# Reading a nanobody interface, substitution by substitution

The target is a transport-associated OB type 2 domain-containing protein from a Leucobacter species, and the sequence used here may be a single domain of it. Its site combines strands, a short helix and loops, and the binder is a nanobody.

Target sequence: MATFAGDGNLFPVTHARPGSGGTVVATPIGNFESTMQVDSPSTVLVRPEDVQIVERHAGIESRVRSTFYYGATLEVELELGEVVVHATTAGTRAEQIAAGDLVGIRVAPDNVILLSGEGS

Starting nanobody: QVQLQESGGGLVQAGDSLRLSCAASGRTSSINKMGWFRQAPGKEREFVAASSLSPYYADSVKGRFTISRNNAKNTVYLQMNSLKPEDTAVYYCVAGVNWPVEGDVDEGFNVYWGQGTQVTVSS

Here is the predicted structure of the unmutated complex.
Amino acid sequence: MATFAGDGNLFPVTHARPGSGGTVVATPIGNFESTMQVDSPSTVLVRPEDVQIVERHAGIESRVRSTFYYGATLEVELELGEVVVHATTAGTRAEQIAAGDLVGIRVAPDNVILLSGEGS
Amino acid sequence: QVQLQESGGGLVQAGDSLRLSCAASGRTSSINKMGWFRQAPGKEREFVAASSLSPYYADSVKGRFTISRNNAKNTVYLQMNSLKPEDTAVYYCVAGVNWPVEGDVDEGFNVYWGQGTQVTVSS
């Protein structure tokens, strides 16, 4: 089950394999590719500003749960099953993104951070 | 660890209907999206329909095809009405966790594919 920990979205890794440009990981919300090469990743970290909100079919499908407008930025909570993902995007998008909307999320491989470590 | 069994393909005439079925078995508890792709000879595999948060269709099939799902049976159906010769293809069932309709769809890693069922529509 994924959580939000102050400075990022955290998803547990259930499986991992090498990909053509790094590492492909499976998480409860779907697969991600990262440019990092990590043998035994345990967690994906994605910062809210690195969550791209795209058309529903162009990413991992989600429903907008809520939006919070702060002028320069718009903070968006996205439901993916029982998981809530946090995104931060330009405030100018406040008129285009509303609670209840079906959207997609995408994360560029450079922004998929793989953590390995069982926490000592 | 998930197996998909497709059925319902065949040879029909233009204007006819067919209903495809795909049943998932095995470790299915995490599956939240099921759907269909198709591949005509010499062409790239293309998205047809998906059942997830709500039904979603490729433009070429909207209004003619209807996707539905029986969650208790982990089965997805594709009702194909008003079939045209250009609908001729191998239809593949896909099931898994939040797989994308565009871009690379990983096989066997949160995403599982059936072996395909042939649909042939003669004029």

Numbering runs sequentially along each chain, without an antibody scheme. The site includes target strand residues His15 to Arg17 and Val24 to Ala26, the stretch from Pro28 to Asn31, the helix from Arg56 to Ala58, the following residues through Arg63, and Leu102.

All structures and binding effects here are computed, and none is measured. Each mutant is made from, and compared with, the best design so far, called the template. Substitutions always refer to the nanobody.

## 1. Val97Gln and Asn98Ser

What happens when these CDR3 neighbors change together?

Predicted affinity falls steeply. In the template both touch target Ile29, and Asn98 also hydrogen-bonds to its backbone and rests against Ile60. The mutant cannot be placed reliably, so blame remains unassigned.

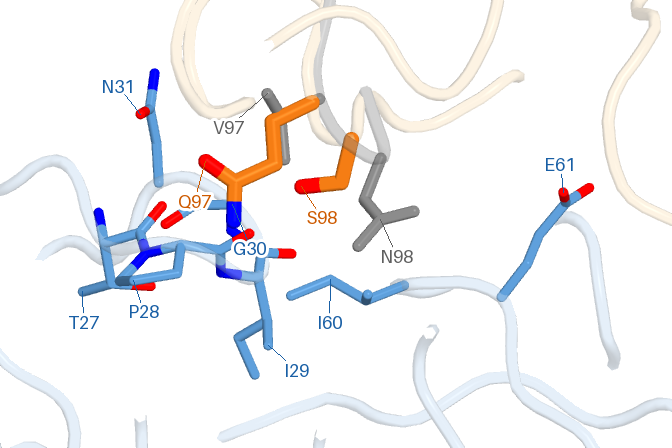
Val97Gln and Asn98Ser are overlaid on the template pose near target Ile29 and Ile60, with old side chains gray, new ones orange and target residues blue. Dashes in these pictures mark polar contacts in a single prediction; only those that persist from model to model count as bonds in the text.

## 2. Ser54Pro and Asn98Asp

How do proline in CDR2 and aspartate in CDR3 fare?

The mutant is far inferior by the score, with no dependable pose. Ser54 hydrogen-bonds to target Arg56 through backbone and side chain. Proline lacks a backbone NH, and aspartate lacks the donor that Asn98 probably offers target Ile29, so either could be costly.

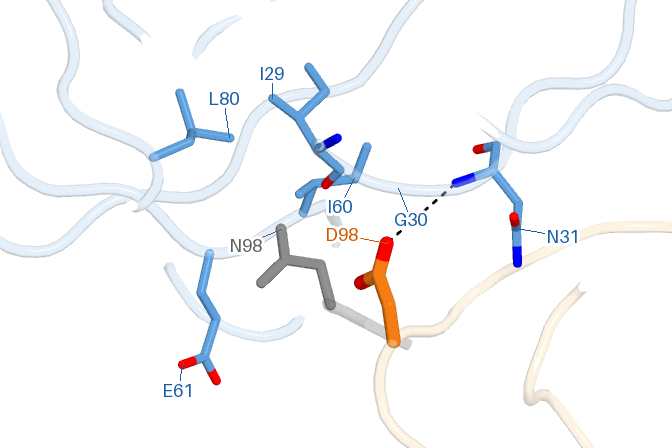
Asn98Asp is shown near target Ile29 and Ile60.

## 3. Leu53Ile

Does moving a side-chain branch in CDR2 matter?

Predicted affinity is essentially unchanged, and the template stays. Both isomers lie against target Glu61 and Leu102, suggesting some freedom of hydrophobic shape.

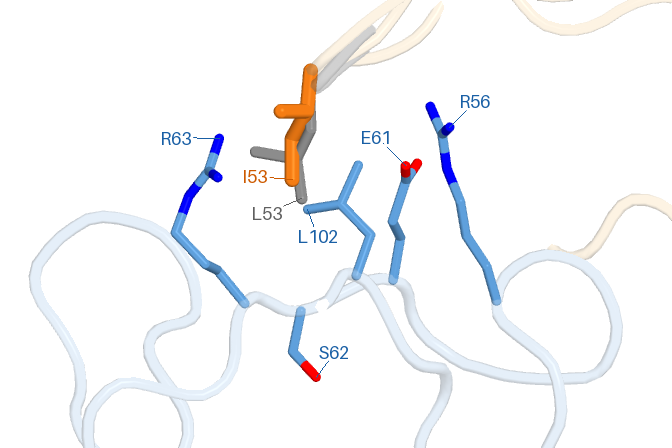
Leu53Ile is shown with target Glu61 and Leu102.

## 4. Lys33Leu and Leu53Arg

What follows from removing a positive charge in CDR1 and adding one in CDR2?

Predicted affinity drops sharply, and the binding geometry is uncertain. Lys33 only grazes target Glu61 but may supply favorable charge. Arginine might also suit target Leu102 poorly or repel nearby target arginines.

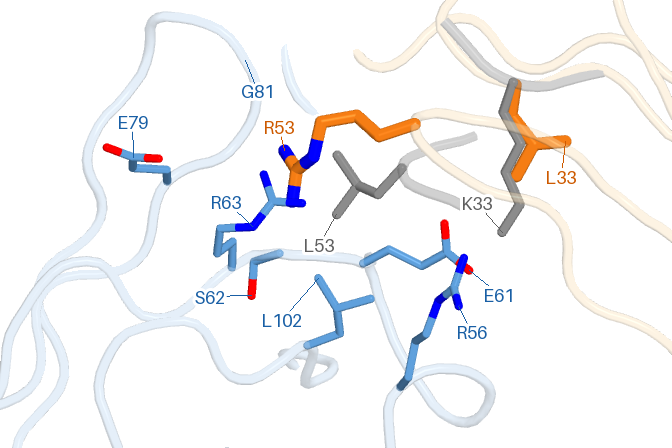
Lys33Leu and Leu53Arg are overlaid on the template pose near target Glu61, Arg63 and Leu102.

## 5. Leu53Phe and Tyr56Phe

How do two phenylalanines in CDR2 compare?

The score is about level, so neither is kept. Phe53 adds target Ser62 to the contacts with Glu61 and Leu102. Phe56 still leans on target His57 but loses tyrosine's hydrogen bond to it. The effects may be small or may cancel.

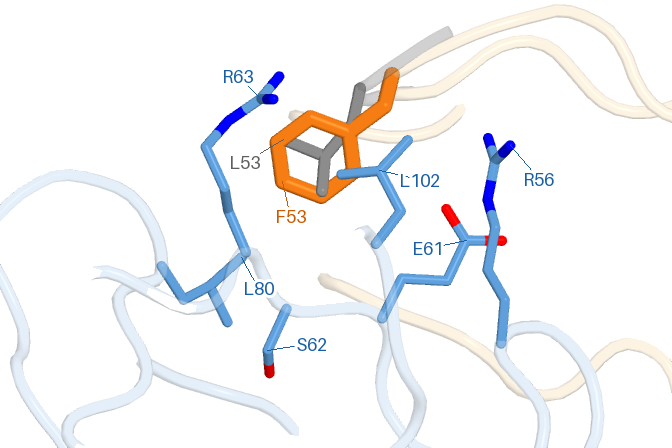
Leu53Phe is shown with target Glu61, Ser62 and Leu102.

## 6. Leu53Asn

What does an amide do at this CDR2 position?

The mutant is inferior by the score and has no trustworthy pose. Asparagine is near leucine in size, so polarity beside target Leu102 is the likely problem.

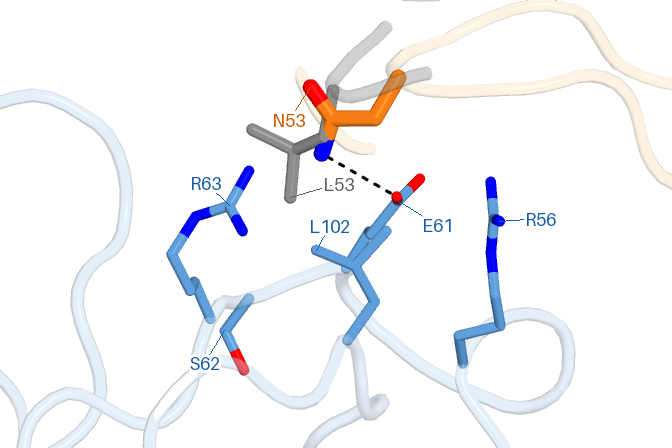
Leu53Asn is shown near target Glu61 and Leu102.

## 7. Ser52Asn and Asn98Arg

How do larger polar residues in CDR2 and CDR3 perform?

Predicted affinity falls a long way, leaving the pose unresolved. Ser52 hydrogen-bonds to target Glu61, while Asn98 fits against target Ile29 and Ile60. Extra bulk could disrupt either arrangement.

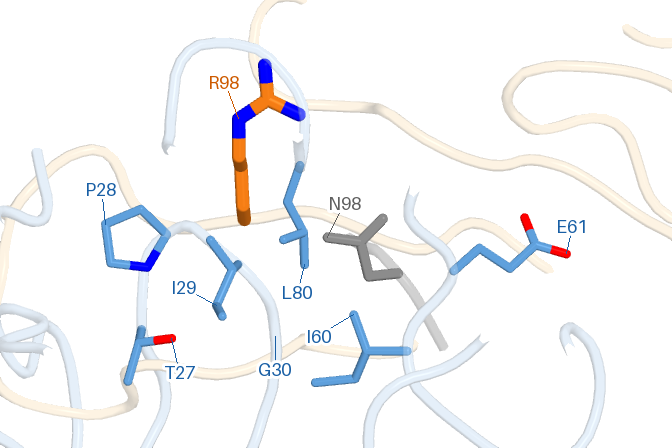
Asn98Arg is overlaid on the template pose near target Ile29 and Ile60.

## 8. Tyr56Phe and Pro100Val

What comes of removing a CDR2 hydroxyl and a CDR3 proline?

Predicted affinity rises, and this mutant becomes the template. Pro100 has no stable contact, whereas Val100 covers target Ala58, Gly59 and Ile60. Phe56 stays against target His57 without the hydrogen bond. Nanobody Glu102 gains a backbone-to-backbone bond with His57, while nanobody Asn110 loses its bonds to target Thr27 and Asn31. Valine's new packing plausibly helps, though it is not tested alone.

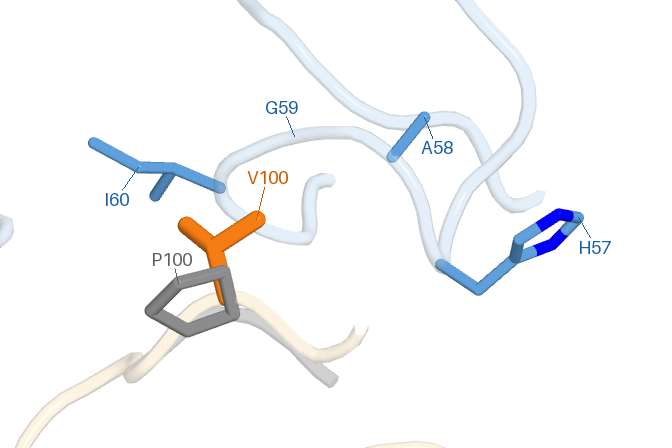
Pro100Val is shown with target Ala58, Gly59 and Ile60.

## 9. Ser52Glu and Val101Asn

What is the effect of an acid in CDR2 with an amide in CDR3?

The result is much inferior by the score, with no convincing pose. Template Ser52 hydrogen-bonds to target Arg56 and Glu61, and Val101 meets target His57 through packing and a backbone bond. Glutamate may repel Glu61, and asparagine may pack poorly.

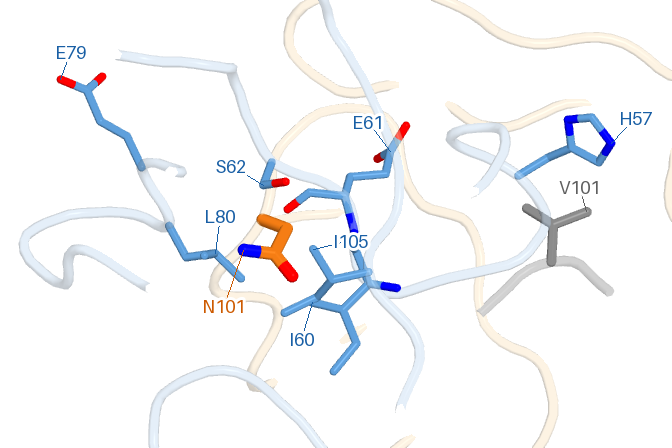
Val101Asn is overlaid on the template pose near target His57 and Ile60.

## 10. Val97Ser

How does a smaller, polar residue at this CDR3 position fare?

Predicted affinity falls heavily, and no reliable pose emerges. Val97 now only brushes target Pro28 and Gly30, so contacts hardly explain the loss. It may instead support the loop's shape.

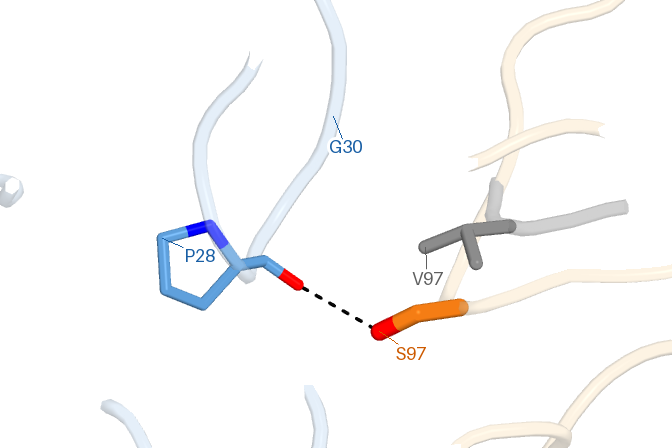
Val97Ser is shown near target Pro28 and Gly30.

## 11. Phe56Leu

What happens when this CDR2 ring becomes an aliphatic chain?

The mutant is superior by the score and takes over as template. Phe56 rests on target His57, whereas Leu56 rests on target Arg56. Nanobody framework residue Phe47 now reaches His57, although nanobody Val101 loses its backbone bond there. The smaller side chain may let the helix settle more closely.

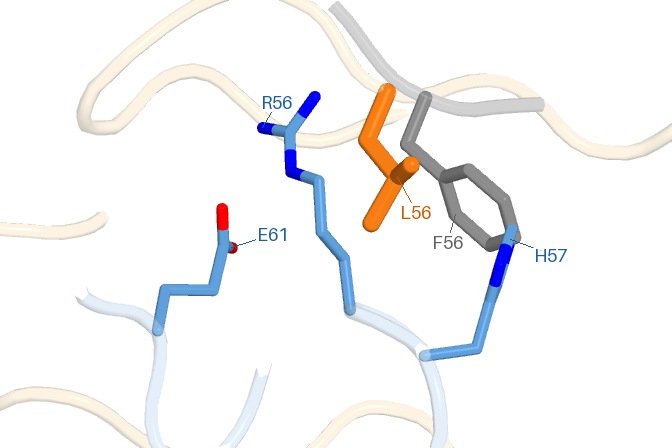
Phe56Leu is shown with target Arg56 and His57.

## 12. Ser54Ala and Gly108Leu

How do alanine in CDR2 and leucine in CDR3 perform together?

Predicted affinity rises, and both enter the template. Ala54 gives up serine's side-chain hydrogen bond to target Arg56 but retains the backbone one. Leu108 presses against target Asn31, which glycine scarcely reaches. Their contributions cannot be separated.

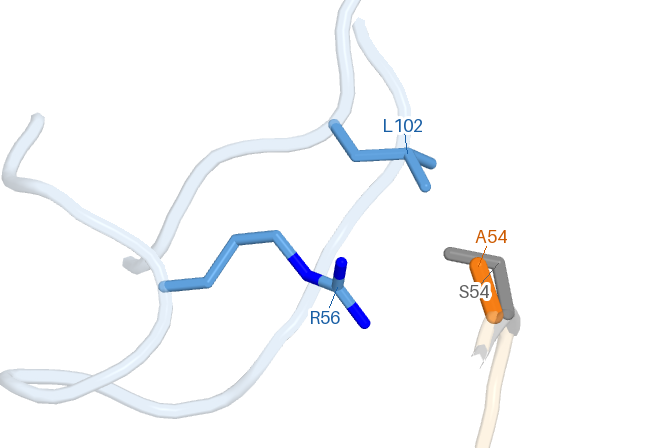
Ser54Ala is shown with target Arg56 and Leu102.

## 13. Leu53Glu and Pro55His

What do two polar residues do to CDR2?

This mutant is far inferior by the score. Glu53 forms a salt bridge with target Arg63 but abandons leucine's packing on Glu61, Ser62 and Leu102. His55 only skims target Arg56, losing proline's backbone hydrogen bond. The pose shifts and nanobody Phe47 leaves target His57. The salt bridge apparently cannot repay these losses.

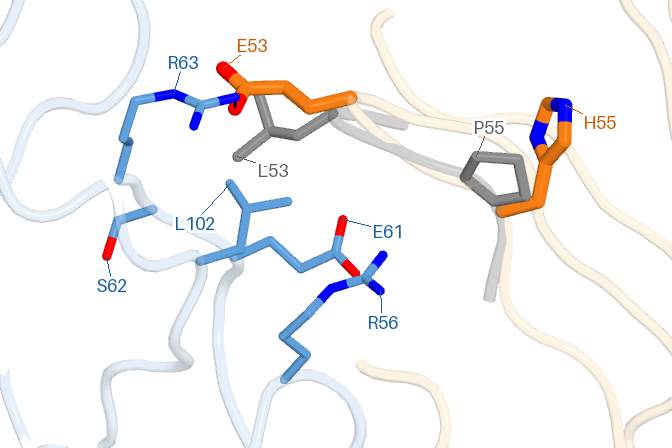
Leu53Glu and Pro55His are shown with target Arg56, Arg63 and Leu102.

## 14. Asp106Glu and Leu108Asp

What results from lengthening one CDR3 acid and adding another?

Predicted affinity holds roughly steady, and the template is retained. Neither acid at 106 keeps a consistent contact in this background. Asp108 lies against target Asn31 as leucine does, suggesting that this position need not be hydrophobic.

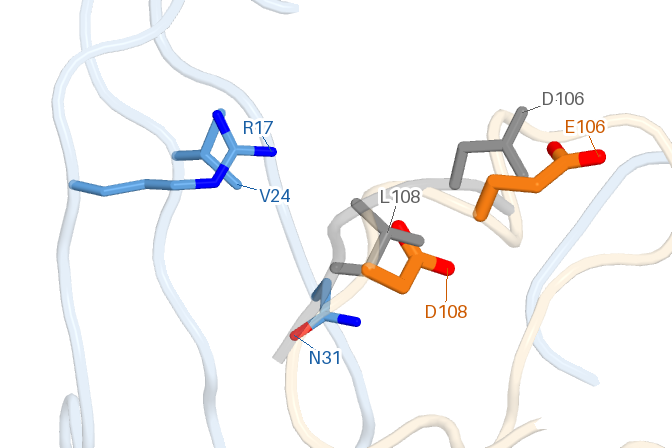
Asp106Glu and Leu108Asp are shown with target Arg17, Val24 and Asn31.

## 15. Leu56Tyr and Val100Asn

How does restoring the CDR2 tyrosine combine with a CDR3 amide?

Predicted affinity falls sharply. Tyr56 touches target Arg56 and His57, as leucine does in this template, but Asn100 keeps only target Gly59, losing Ala58 and Ile60. Nanobody Phe47's packing and Glu102's backbone bond with His57 disappear, as does Leu108's contact with target Asn31. Either substitution could be loosening the fit.

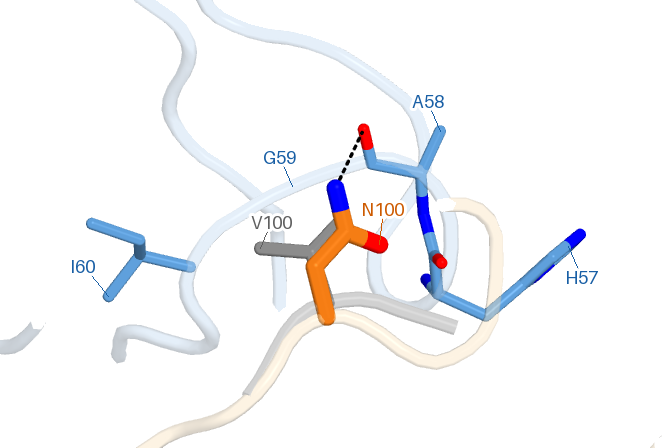
Val100Asn is shown with target Ala58, Gly59 and Ile60.

## 16. Leu56Thr

What does a short hydroxyl-bearing residue do here in CDR2?

It is much inferior by the score. Threonine still touches target His57 but trades packing on Arg56 for a hydrogen bond, and nanobody Phe47 loses His57. Nonpolar coverage seems worth more here than the new bond.

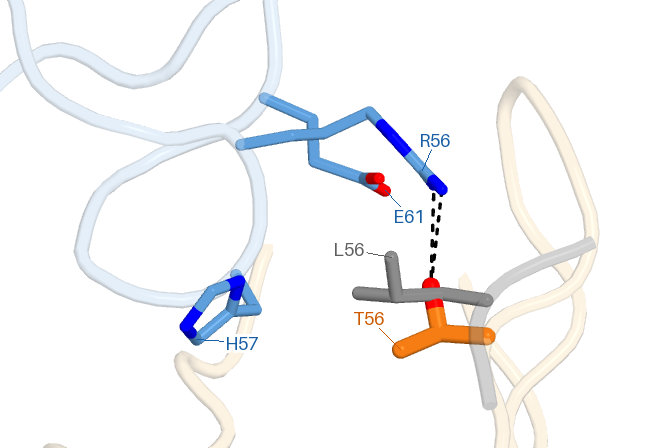
Leu56Thr is shown with target Arg56 and His57.

## What this target wants

The best design is mutant 12, carrying Ser54Ala, Tyr56Leu, Pro100Val and Gly108Leu. Its predicted affinity is far above the starting nanobody's, and its interface is modelled with confidence.

Final nanobody: QVQLQESGGGLVQAGDSLRLSCAASGRTSSINKMGWFRQAPGKEREFVAASSLAPLYADSVKGRFTISRNNAKNTVYLQMNSLKPEDTAVYYCVAGVNWVVEGDVDELFNVYWGQGTQVTVSS

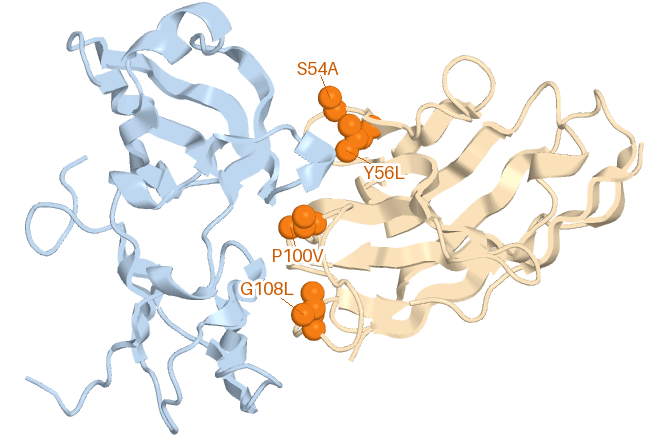
The final complex has the target in pale blue, the nanobody in pale orange and side chains that differ from the start as orange spheres.

The predictions favor nonpolar coverage around the target's short helix. Nanobody Leu56 covers target Arg56 and His57, Val100 covers target Ala58 through Ile60, and nanobody Phe47, Val101 and Glu102 surround His57. Position 53 suits a hydrophobic side chain facing target Leu102, with leucine, isoleucine and apparently phenylalanine all tolerated.

Polar contacts frame this packing. Nanobody Lys33 forms a salt bridge and Ser52 a hydrogen bond with target Glu61, the backbones of Ala54 and Pro55 bond to target Arg56, and Asn98 bonds to the backbone of target Ile29. Nanobody Phe109, never varied, spans target His15 to Arg17 and Val24 to Ala26, while its neighbor at 108 appears to accept leucine or aspartate.

The predictions disfavor polar replacements at nanobody positions 53, 56 and 97, even where a new hydrogen bond or salt bridge forms. They also favor keeping Ser52, Asn98, Val100 and Val101, although that evidence comes only from paired substitutions.